User: The target is a LytTR family transcriptional regulator DNA-binding domain-containing protein from Prevotellaceae.

Target sequence: MYRTCQCTTDDIVFVQADGNYSDVYLFNGKPHKMTFKLKFFEDAFLQLQYNFFIRVGKSLIVNKKYIYVINISTQELLLSGSRLSVEFKLRASKDALKELKDQI

Starting minibinder: SMKDLLLYIIKKILKDAKKGKATDQEYGNALAIAKQLKELKKYFAGKISEKEAEKELKKIIKEYEKITGDKSIAELVRENAIWAANIIFNNQ

Folding the sequences together gives this model.
């Protein structure tokens, strides 16, 4: 079986905290659960020359390239784009979404 | 790159542990992943067979299970190492 590795951070749509673990969601919709807390991903993204990743509340880091809709009143964050095989509908607090909107 | 991201995280946790800034679980997970990456590097370089690599990974995971008492996390640590190795070494 020929194996092609997707090795760019652009493939990451968002990272979601799961206690002491993180779920890394890729453009194809499949999560990869990692044994690293969200803070380690946040720190690592800050080391990138061009960091497109933004912390959203306590539990999310999103790739701003895929932000499609921010709906503060319904507390919804829709991630989409031509590279994504699925759309992601996430929930975050109104305060987290207000902060996100101010950064983009 | 994704490679640089993953290597940074693993190295950061191991470094933090030497300074007392990492939990025992964070250290143990990162160490077990790093040990497996060392063996998987040999596999992707063609220096050992898949069977030899699986044998070495099994030893690392059994040691982790013995120390931690946690089989479900041990399987996740194994899955993390394999995924990371494919990103780090398979593109070379």
């Amino acid at each position: 079986m020929y194996r092609t590795c997707q090795c760019t951070t652009d493939d990451i749509v968002f990272v979601q905290a799961d206690g002491n673990y993180s779920d890394v969601y890729l453009f194809n919709g499949k999560p990869h659960k990692m044994t690293f807390k969200l803070k380690f991903f946040e720190d690592a993204f800050l080391q990138l020359q061009y960091n497109f990743f933004i912390r959203v509340g306590k539990s999310l880091i999103v790739n701003k390239k895929y932000i499609y809709v921010i709906n503060i009143s319904t507390q919804e964050l829709l991630l989409s784009g031509s590279r994504l095989s699925v759309e992601f509908k996430l929930r975050a607090s109104k305060d987290a979404l207000k902060e996100l909107k101010d950064q983009i | 790159s994704m490679k640089d991201l993953l290597l940074y995280i693993i190295k950061k946790i191991l470094k933090d542990a030497k300074k007392g800034k990492a939990t025992d679980q964070e250290y143990g997970n990162a160490l077990a992943i790093a040990k497996q990456l060392k063996e998987l590097k040999k596999y992707f370089a063609g220096k050992i067979s898949e069977k030899e690599a699986e044998k070495e990974l099994k030893k690392i995971i059994k040691e982790y299970e013995k120390i931690t008492g946690d089989k479900s996390i041990a399987e996740l640590v194994r899955e993390n190492a394999i995924w990371a190795a494919n990103i780090i070494f398979n593109n070379q």

Advisor: Every structure and effect described here comes from computer prediction, not measurement.

User: What does Glu26Pro do in the binder's second helix?

Advisor: It is predicted to weaken binding. Glu26 forms a salt bridge with target Lys37 and rests against target Phe40. Proline keeps neither contact, has no charge to offer and may also strain the helix.

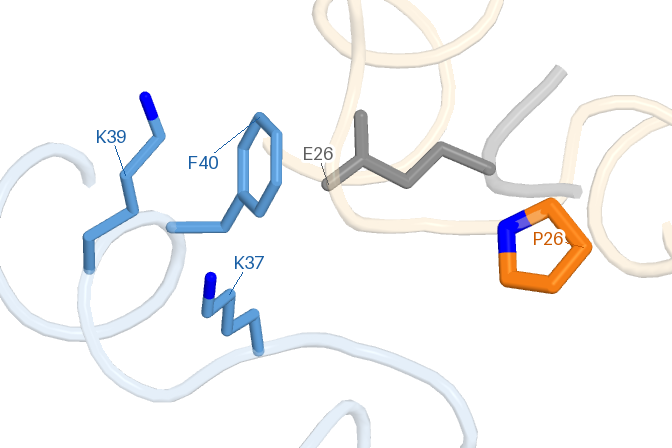
Glu26Pro, with the old side chain gray, the new one orange, and target Lys37, Lys39 and Phe40 blue. Dashes in these pictures mark polar contacts in a single prediction; only those that persist from model to model count as bonds in the text.

User: And Asn80Val, in the fourth helix?

Advisor: This gives a poorer predicted binder. Asn80 hydrogen-bonds to the target backbone at Lys33 and Thr35, and to the Thr35 side chain. Valine still touches target Met34 but cannot make those bonds, which probably explains the loss.

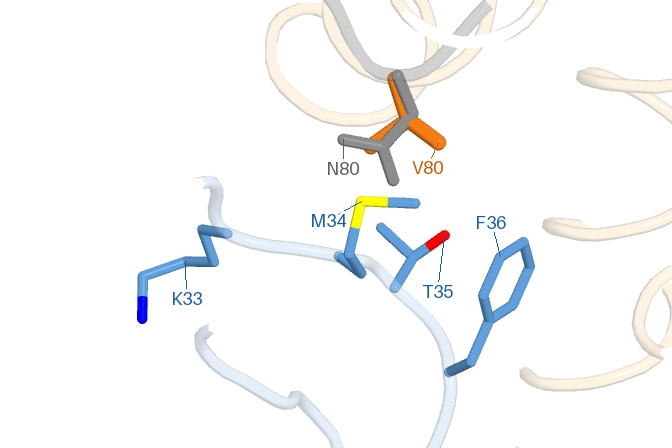
Asn80Val beside target Lys33, Met34, Thr35 and Phe36.

User: What about Ile33Val, in the second helix?

Advisor: Predicted binding weakens. Ile33 lies against target Phe36, and valine, one carbon smaller, seems too short to hold that contact.

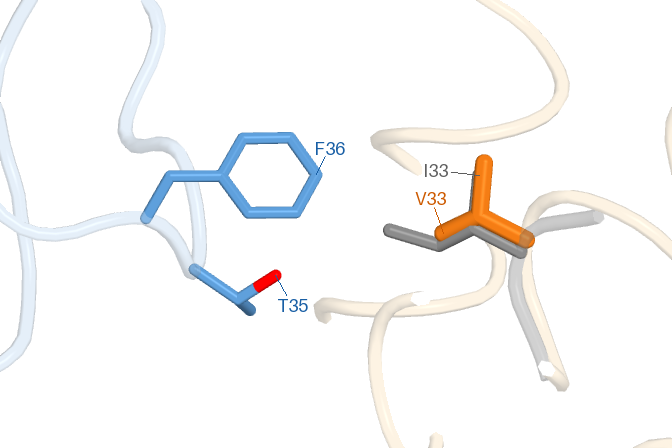
Ile33Val near target Thr35 and Phe36.

User: How does Glu26Asp fare?

Advisor: It is a better predicted binder and becomes the current lead. Aspartate keeps the salt bridge and the Phe40 contact, and now also nestles against target Lys37. The shorter acid may hold that lysine more snugly.

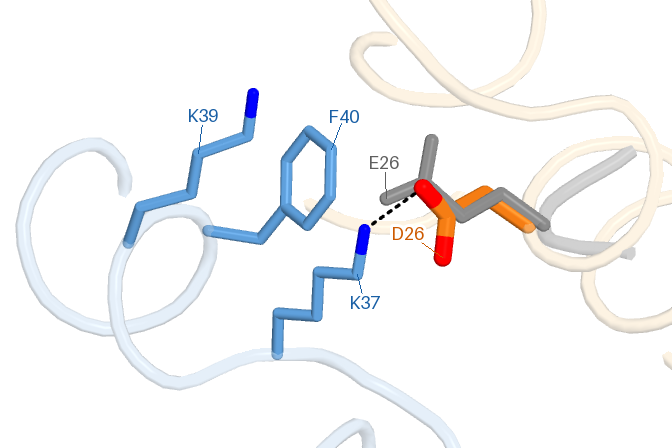
Glu26Asp with target Lys37, Lys39 and Phe40.

User: What happens with Gln25Glu and Ala84Ile together?

Advisor: They are predicted to strengthen binding, and both join the current lead. Position 25, in the second helix, only grazes target Asn20 and Tyr21 either way. In the fourth helix, Ile84 reaches target Met34 and Phe36, where alanine had no stable contact. That added hydrophobic packing is a plausible cause, though neither change is tried alone.

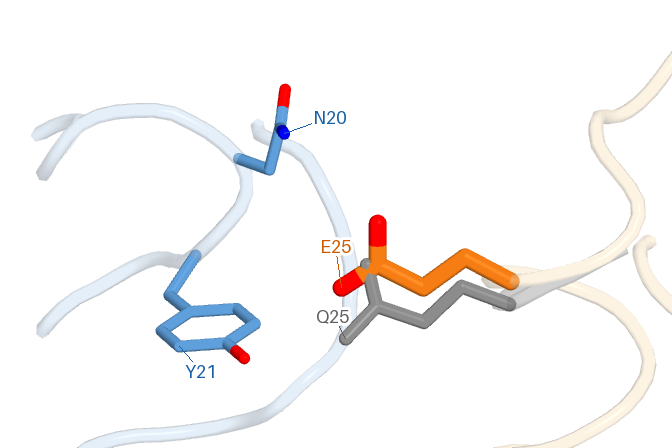
Gln25Glu beside target Asn20 and Tyr21.

User: What does Ile33Val do on this new background?

Advisor: Again it makes a poorer predicted binder. The contact with target Phe36 disappears as before, suggesting that Ile84 cannot stand in for Ile33.

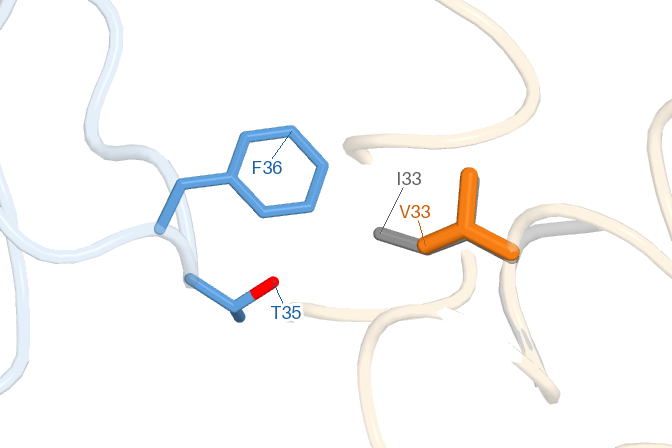
Ile33Val alongside target Thr35 and Phe36.

User: The next trial combines Leu5Lys, Lys12Glu, Lys21Arg and Glu25Asp. What follows?

Advisor: Predicted binding weakens greatly, and the pose shifts. In the first helix, Leu5 sits against target Thr9, Ala44 and Phe45, whereas lysine hydrogen-bonds to the backbone of target Gln47. The other three positions lose their faint contacts, and binder Met2 leaves target Cys7 and Thr8. A charge may be unwelcome in that largely nonpolar patch, but the four changes cannot be separated.

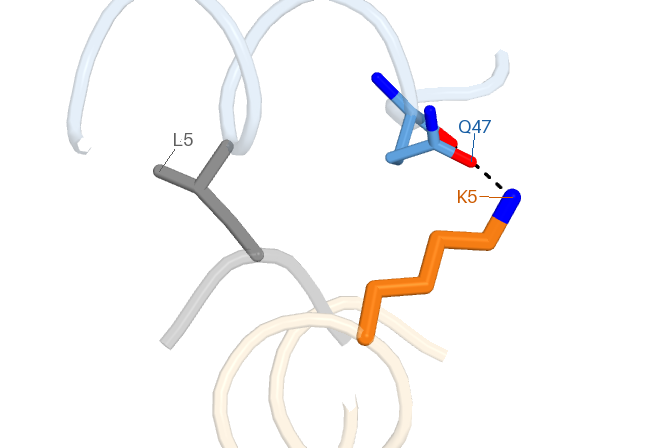
Leu5Lys near target Gln47, with the old binder laid onto the new pose.

User: How about Asn80Leu?

Advisor: The result is a much poorer predicted binder. Leucine touches target Met34 and Thr35 but, like valine, gives up the hydrogen bonds. Nonpolar packing apparently cannot replace an amide that satisfies the target's backbone.

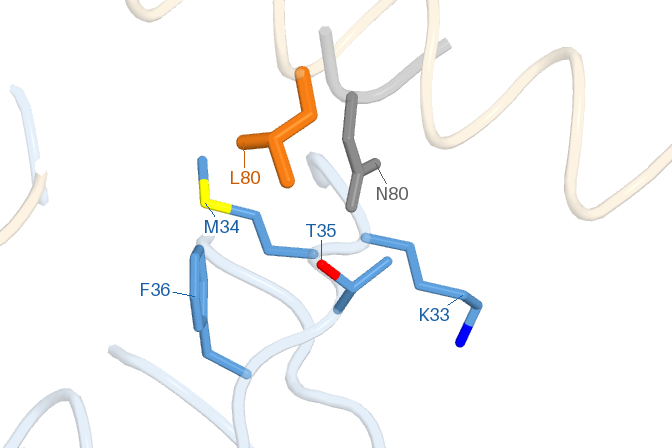
Asn80Leu among target Lys33, Met34, Thr35 and Phe36.

User: And Leu6Gln with Glu25Asp?

Advisor: The pair is predicted to weaken binding. Leu6, in the first helix, skims target Phe36, while glutamine skims Met34, Phe36 and Phe41. Asp25 loses its faint contacts. A polar amide may suit those hydrophobic neighbours badly, though such light contacts explain little.

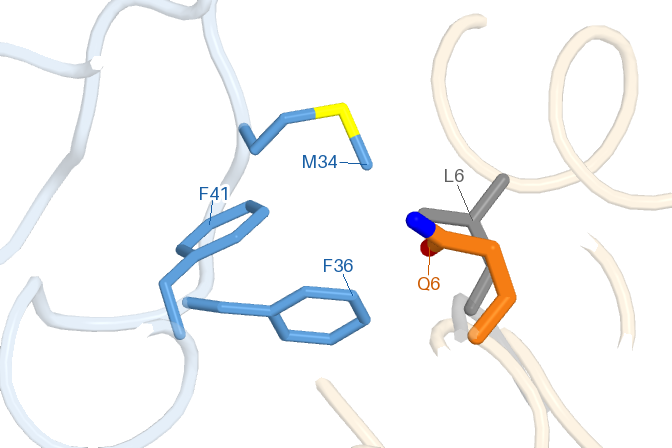
Leu6Gln near target Met34, Phe36 and Phe41.

User: What comes of Leu5Val, Leu6Phe, Tyr43Ile and Phe89Tyr?

Advisor: They make a better predicted binder, and all four enter the current lead. Phe6 packs against target Met34, Phe36 and Phe41, an aromatic ring among hydrophobic partners. Val5 keeps target Ala44 and Phe45, trading Thr9 for Leu48. In the second helix, Ile43 gains a contact with target Tyr2, while binder Leu40 and Phe44 pick up target Tyr2 and Arg3 respectively. Position 89 has no stable contact either way. Broader packing probably helps, but no single change can take the credit.

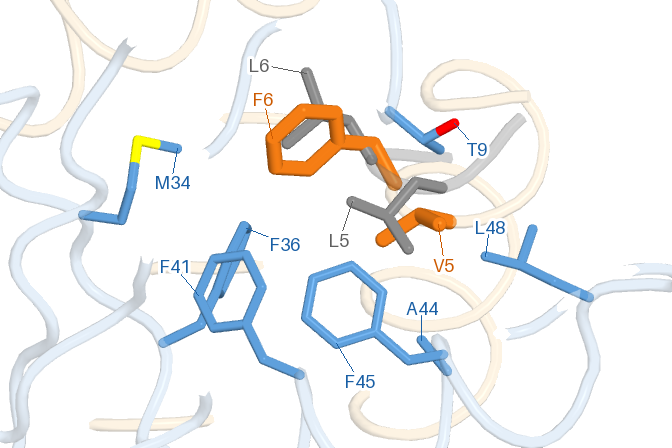
Leu5Val and Leu6Phe with target Thr9, Met34, Phe36, Phe41, Ala44, Phe45 and Leu48.

User: What does Asn86Met do in the fourth helix?

Advisor: It is predicted to weaken binding sharply. Asn86 hydrogen-bonds along the target's N-terminal loop, to the backbone of Tyr2 and Thr4, the Thr4 side chain, and Gln6. Methionine merely leans on target Tyr2 and Cys5, so the amide probably anchors this loop.

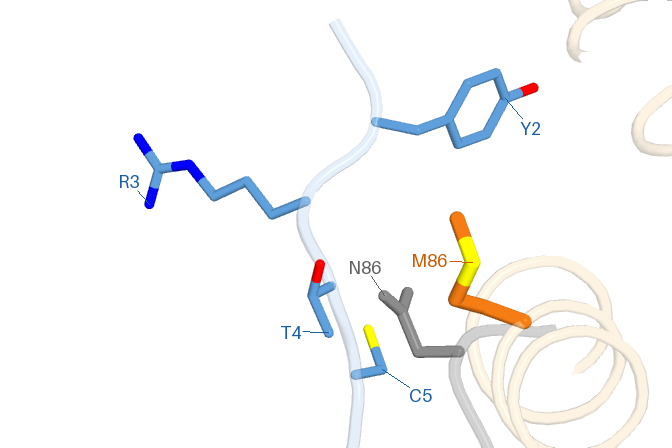
Asn86Met beside target Tyr2, Arg3, Thr4 and Cys5.

User: And Leu76Gln with Trp83Tyr, in the same helix?

Advisor: That variant is a far poorer predicted binder. Leu76 covers target Tyr21, Lys33 and Thr35, and Trp83 spans target Cys7, Val24, Leu26, His32 and Met34. Neither replacement holds a stable contact. Losing both nonpolar footholds is the likely cause, in unknown shares.

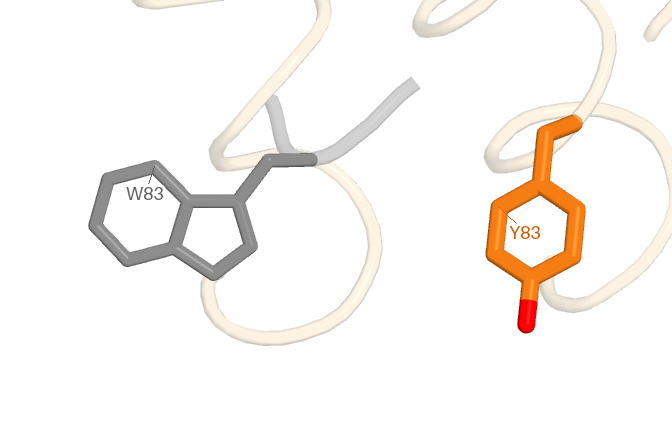
Trp83Tyr, with the old binder laid onto the new pose and no target residues drawn.

User: What about Leu76Asp alone?

Advisor: Predicted binding weakens. Aspartate leaves target Tyr21 and only brushes Lys33 and Thr35, forming no salt bridge with the lysine. This spot seems to prefer hydrophobic packing to an opposite charge.

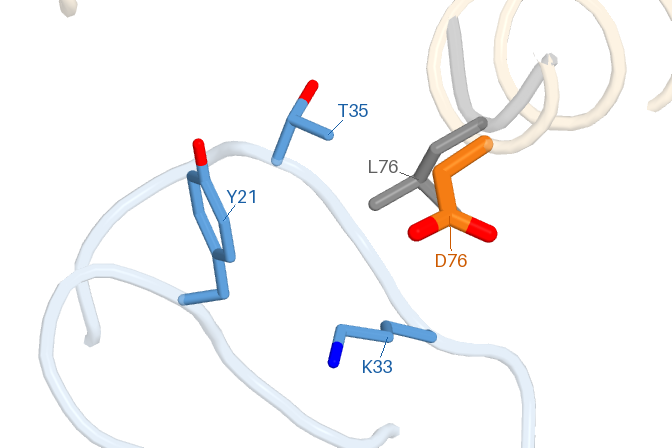
Leu76Asp near target Tyr21, Lys33 and Thr35.

User: How do Met2Phe and Phe44Arg fare?

Advisor: Together they are predicted to weaken binding greatly. At the start of the first helix, Phe2 keeps methionine's contacts with target Cys7, Thr8 and Ile12 but loses Thr9. Arg44 gives up phenylalanine's contact with target Arg3 and only grazes Tyr2. Binder Phe6 also loses target Phe36. Either a rigid ring at position 2 or repulsion between the arginines could be responsible.

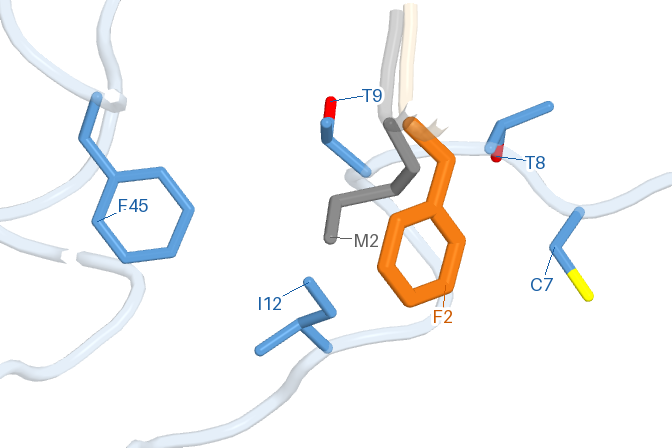
Met2Phe with target Cys7, Thr8, Thr9, Ile12 and Phe45.

User: What about Phe6His, Ile9Thr, Asn80Glu and Asn86Asp?

Advisor: This is a much poorer predicted binder, with no reliable pose from which to read new contacts. In the current lead, Phe6 and Ile9 both meet target Phe36 and Phe41, and their replacements are more polar. The two acids also lack the asparagines' side-chain hydrogen-bond donors. Any of these could contribute.

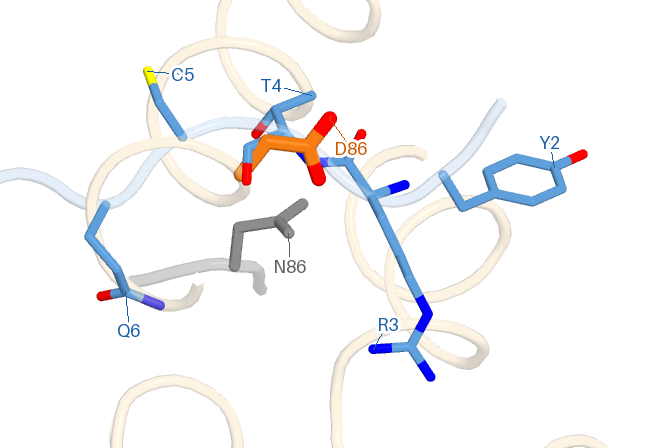
Asn86Asp laid onto the earlier design's pose, beside target Tyr2 through Gln6.

User: And Ile13Leu, Leu40Glu, Glu54Arg and Asn86Val?

Advisor: Predicted binding falls steeply, and the binder's placement is again uncertain. In the current lead, Ile13 touches target Phe36 and Phe40, Leu40 meets target Tyr2, and Glu54, in the third helix, grazes that tyrosine. Removing the Asn86 amide fits the methionine result, though the other changes may matter too.

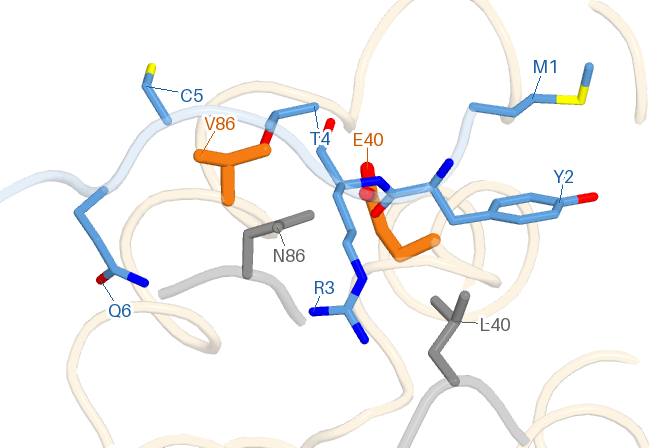
Asn86Val and Leu40Glu laid onto the earlier design's pose, near target Met1 through Gln6.

User: What do Leu57Val and Ile73Leu do?

Advisor: Predicted binding is about the same, so the current lead stays. Val57, in the third helix, loses leucine's contact with target Tyr2. In the fourth, Leu73 only skims target Tyr21 and Thr35, where isoleucine rested on Tyr21. Both original contacts look dispensable.

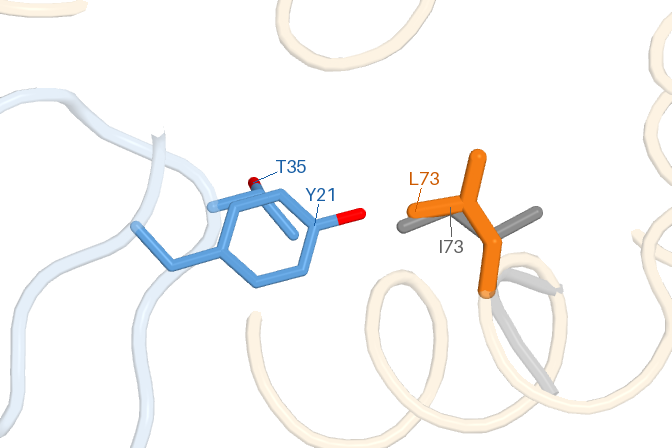
Ile73Leu near target Tyr21 and Thr35.

User: And Glu25Asp by itself?

Advisor: It leaves predicted binding essentially unchanged and is not kept. In the current lead, Glu25 hydrogen-bonds to target Tyr21, and the shorter aspartate loses that bond, which seems to add little. This hints that the companion changes drove the earlier losses involving Asp25, although the background differs.

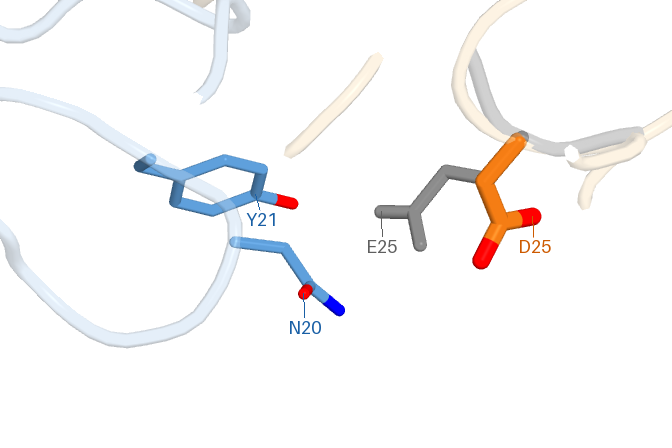
Glu25Asp beside target Asn20 and Tyr21.

User: What happens with Tyr8Leu, Ile9Ser, Glu54Ile and Ile84Val?

Advisor: They yield a far poorer predicted binder, without a dependable pose. In the current lead, Tyr8 lies along target Asp43, Ala44 and Gln47, Ile9 meets target Phe36, Phe40, Phe41 and Ala44, and Ile84 covers target Met34 and Phe36. Shrinking all three probably strips away much packing, but their effects and that of Glu54Ile cannot be disentangled.

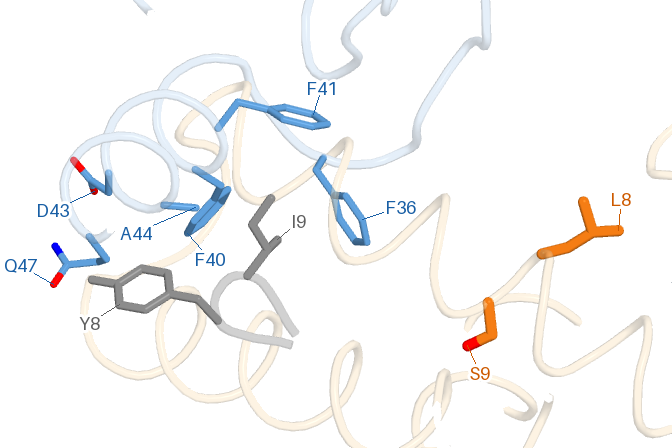
Ile9Ser and Tyr8Leu laid onto the earlier design's pose, with target Phe36, Phe40, Phe41, Asp43, Ala44 and Gln47.

User: Which design is best overall?

Advisor: The current lead, carrying Leu5Val, Leu6Phe, Gln25Glu, Glu26Asp, Tyr43Ile, Ala84Ile and Phe89Tyr. It is a far better predicted binder than the starting design, with a confidently modelled interface.

Final sequence: SMKDVFLYIIKKILKDAKKGKATDEDYGNALAIAKQLKELKKIFAGKISEKEAEKELKKIIKEYEKITGDKSIAELVRENAIWIANIIYNNQ

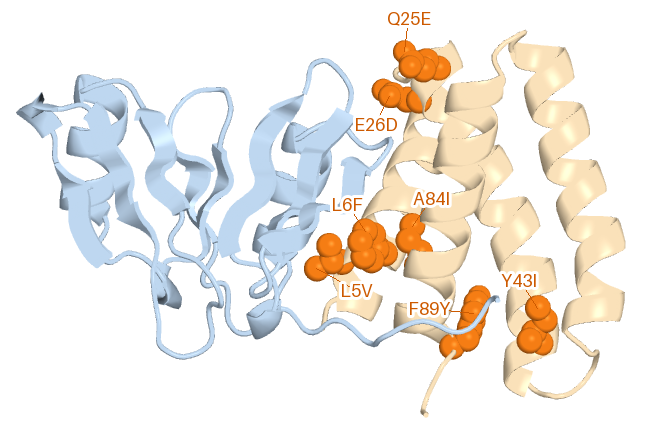
The final complex, with the target pale blue, the binder pale orange and side chains that differ from the start as orange spheres.

User: What does this target want from a binder?

Advisor: The predictions favor hydrophobic side chains around target Met34, Phe36, Phe40 and Phe41, supplied by binder Phe6, Ile9, Ile13, Ile33 and Ile84. Binder Met2, Val5, Tyr8, Leu76 and Trp83 extend that packing, and Leu40, Ile43 and Phe44 meet the target's N-terminus. Of these, only Ile33 and Leu76 are supported by single changes.

They also favor asparagine at binder positions 80 and 86, hydrogen-bonding to the target backbone, and a short acid at 26 facing target Lys37. Positions 25, 57 and 73 appear to tolerate conservative changes. The predictions argue against nonpolar replacements for either asparagine, proline at 26, a smaller residue at 33, and polar or charged side chains in the hydrophobic patches.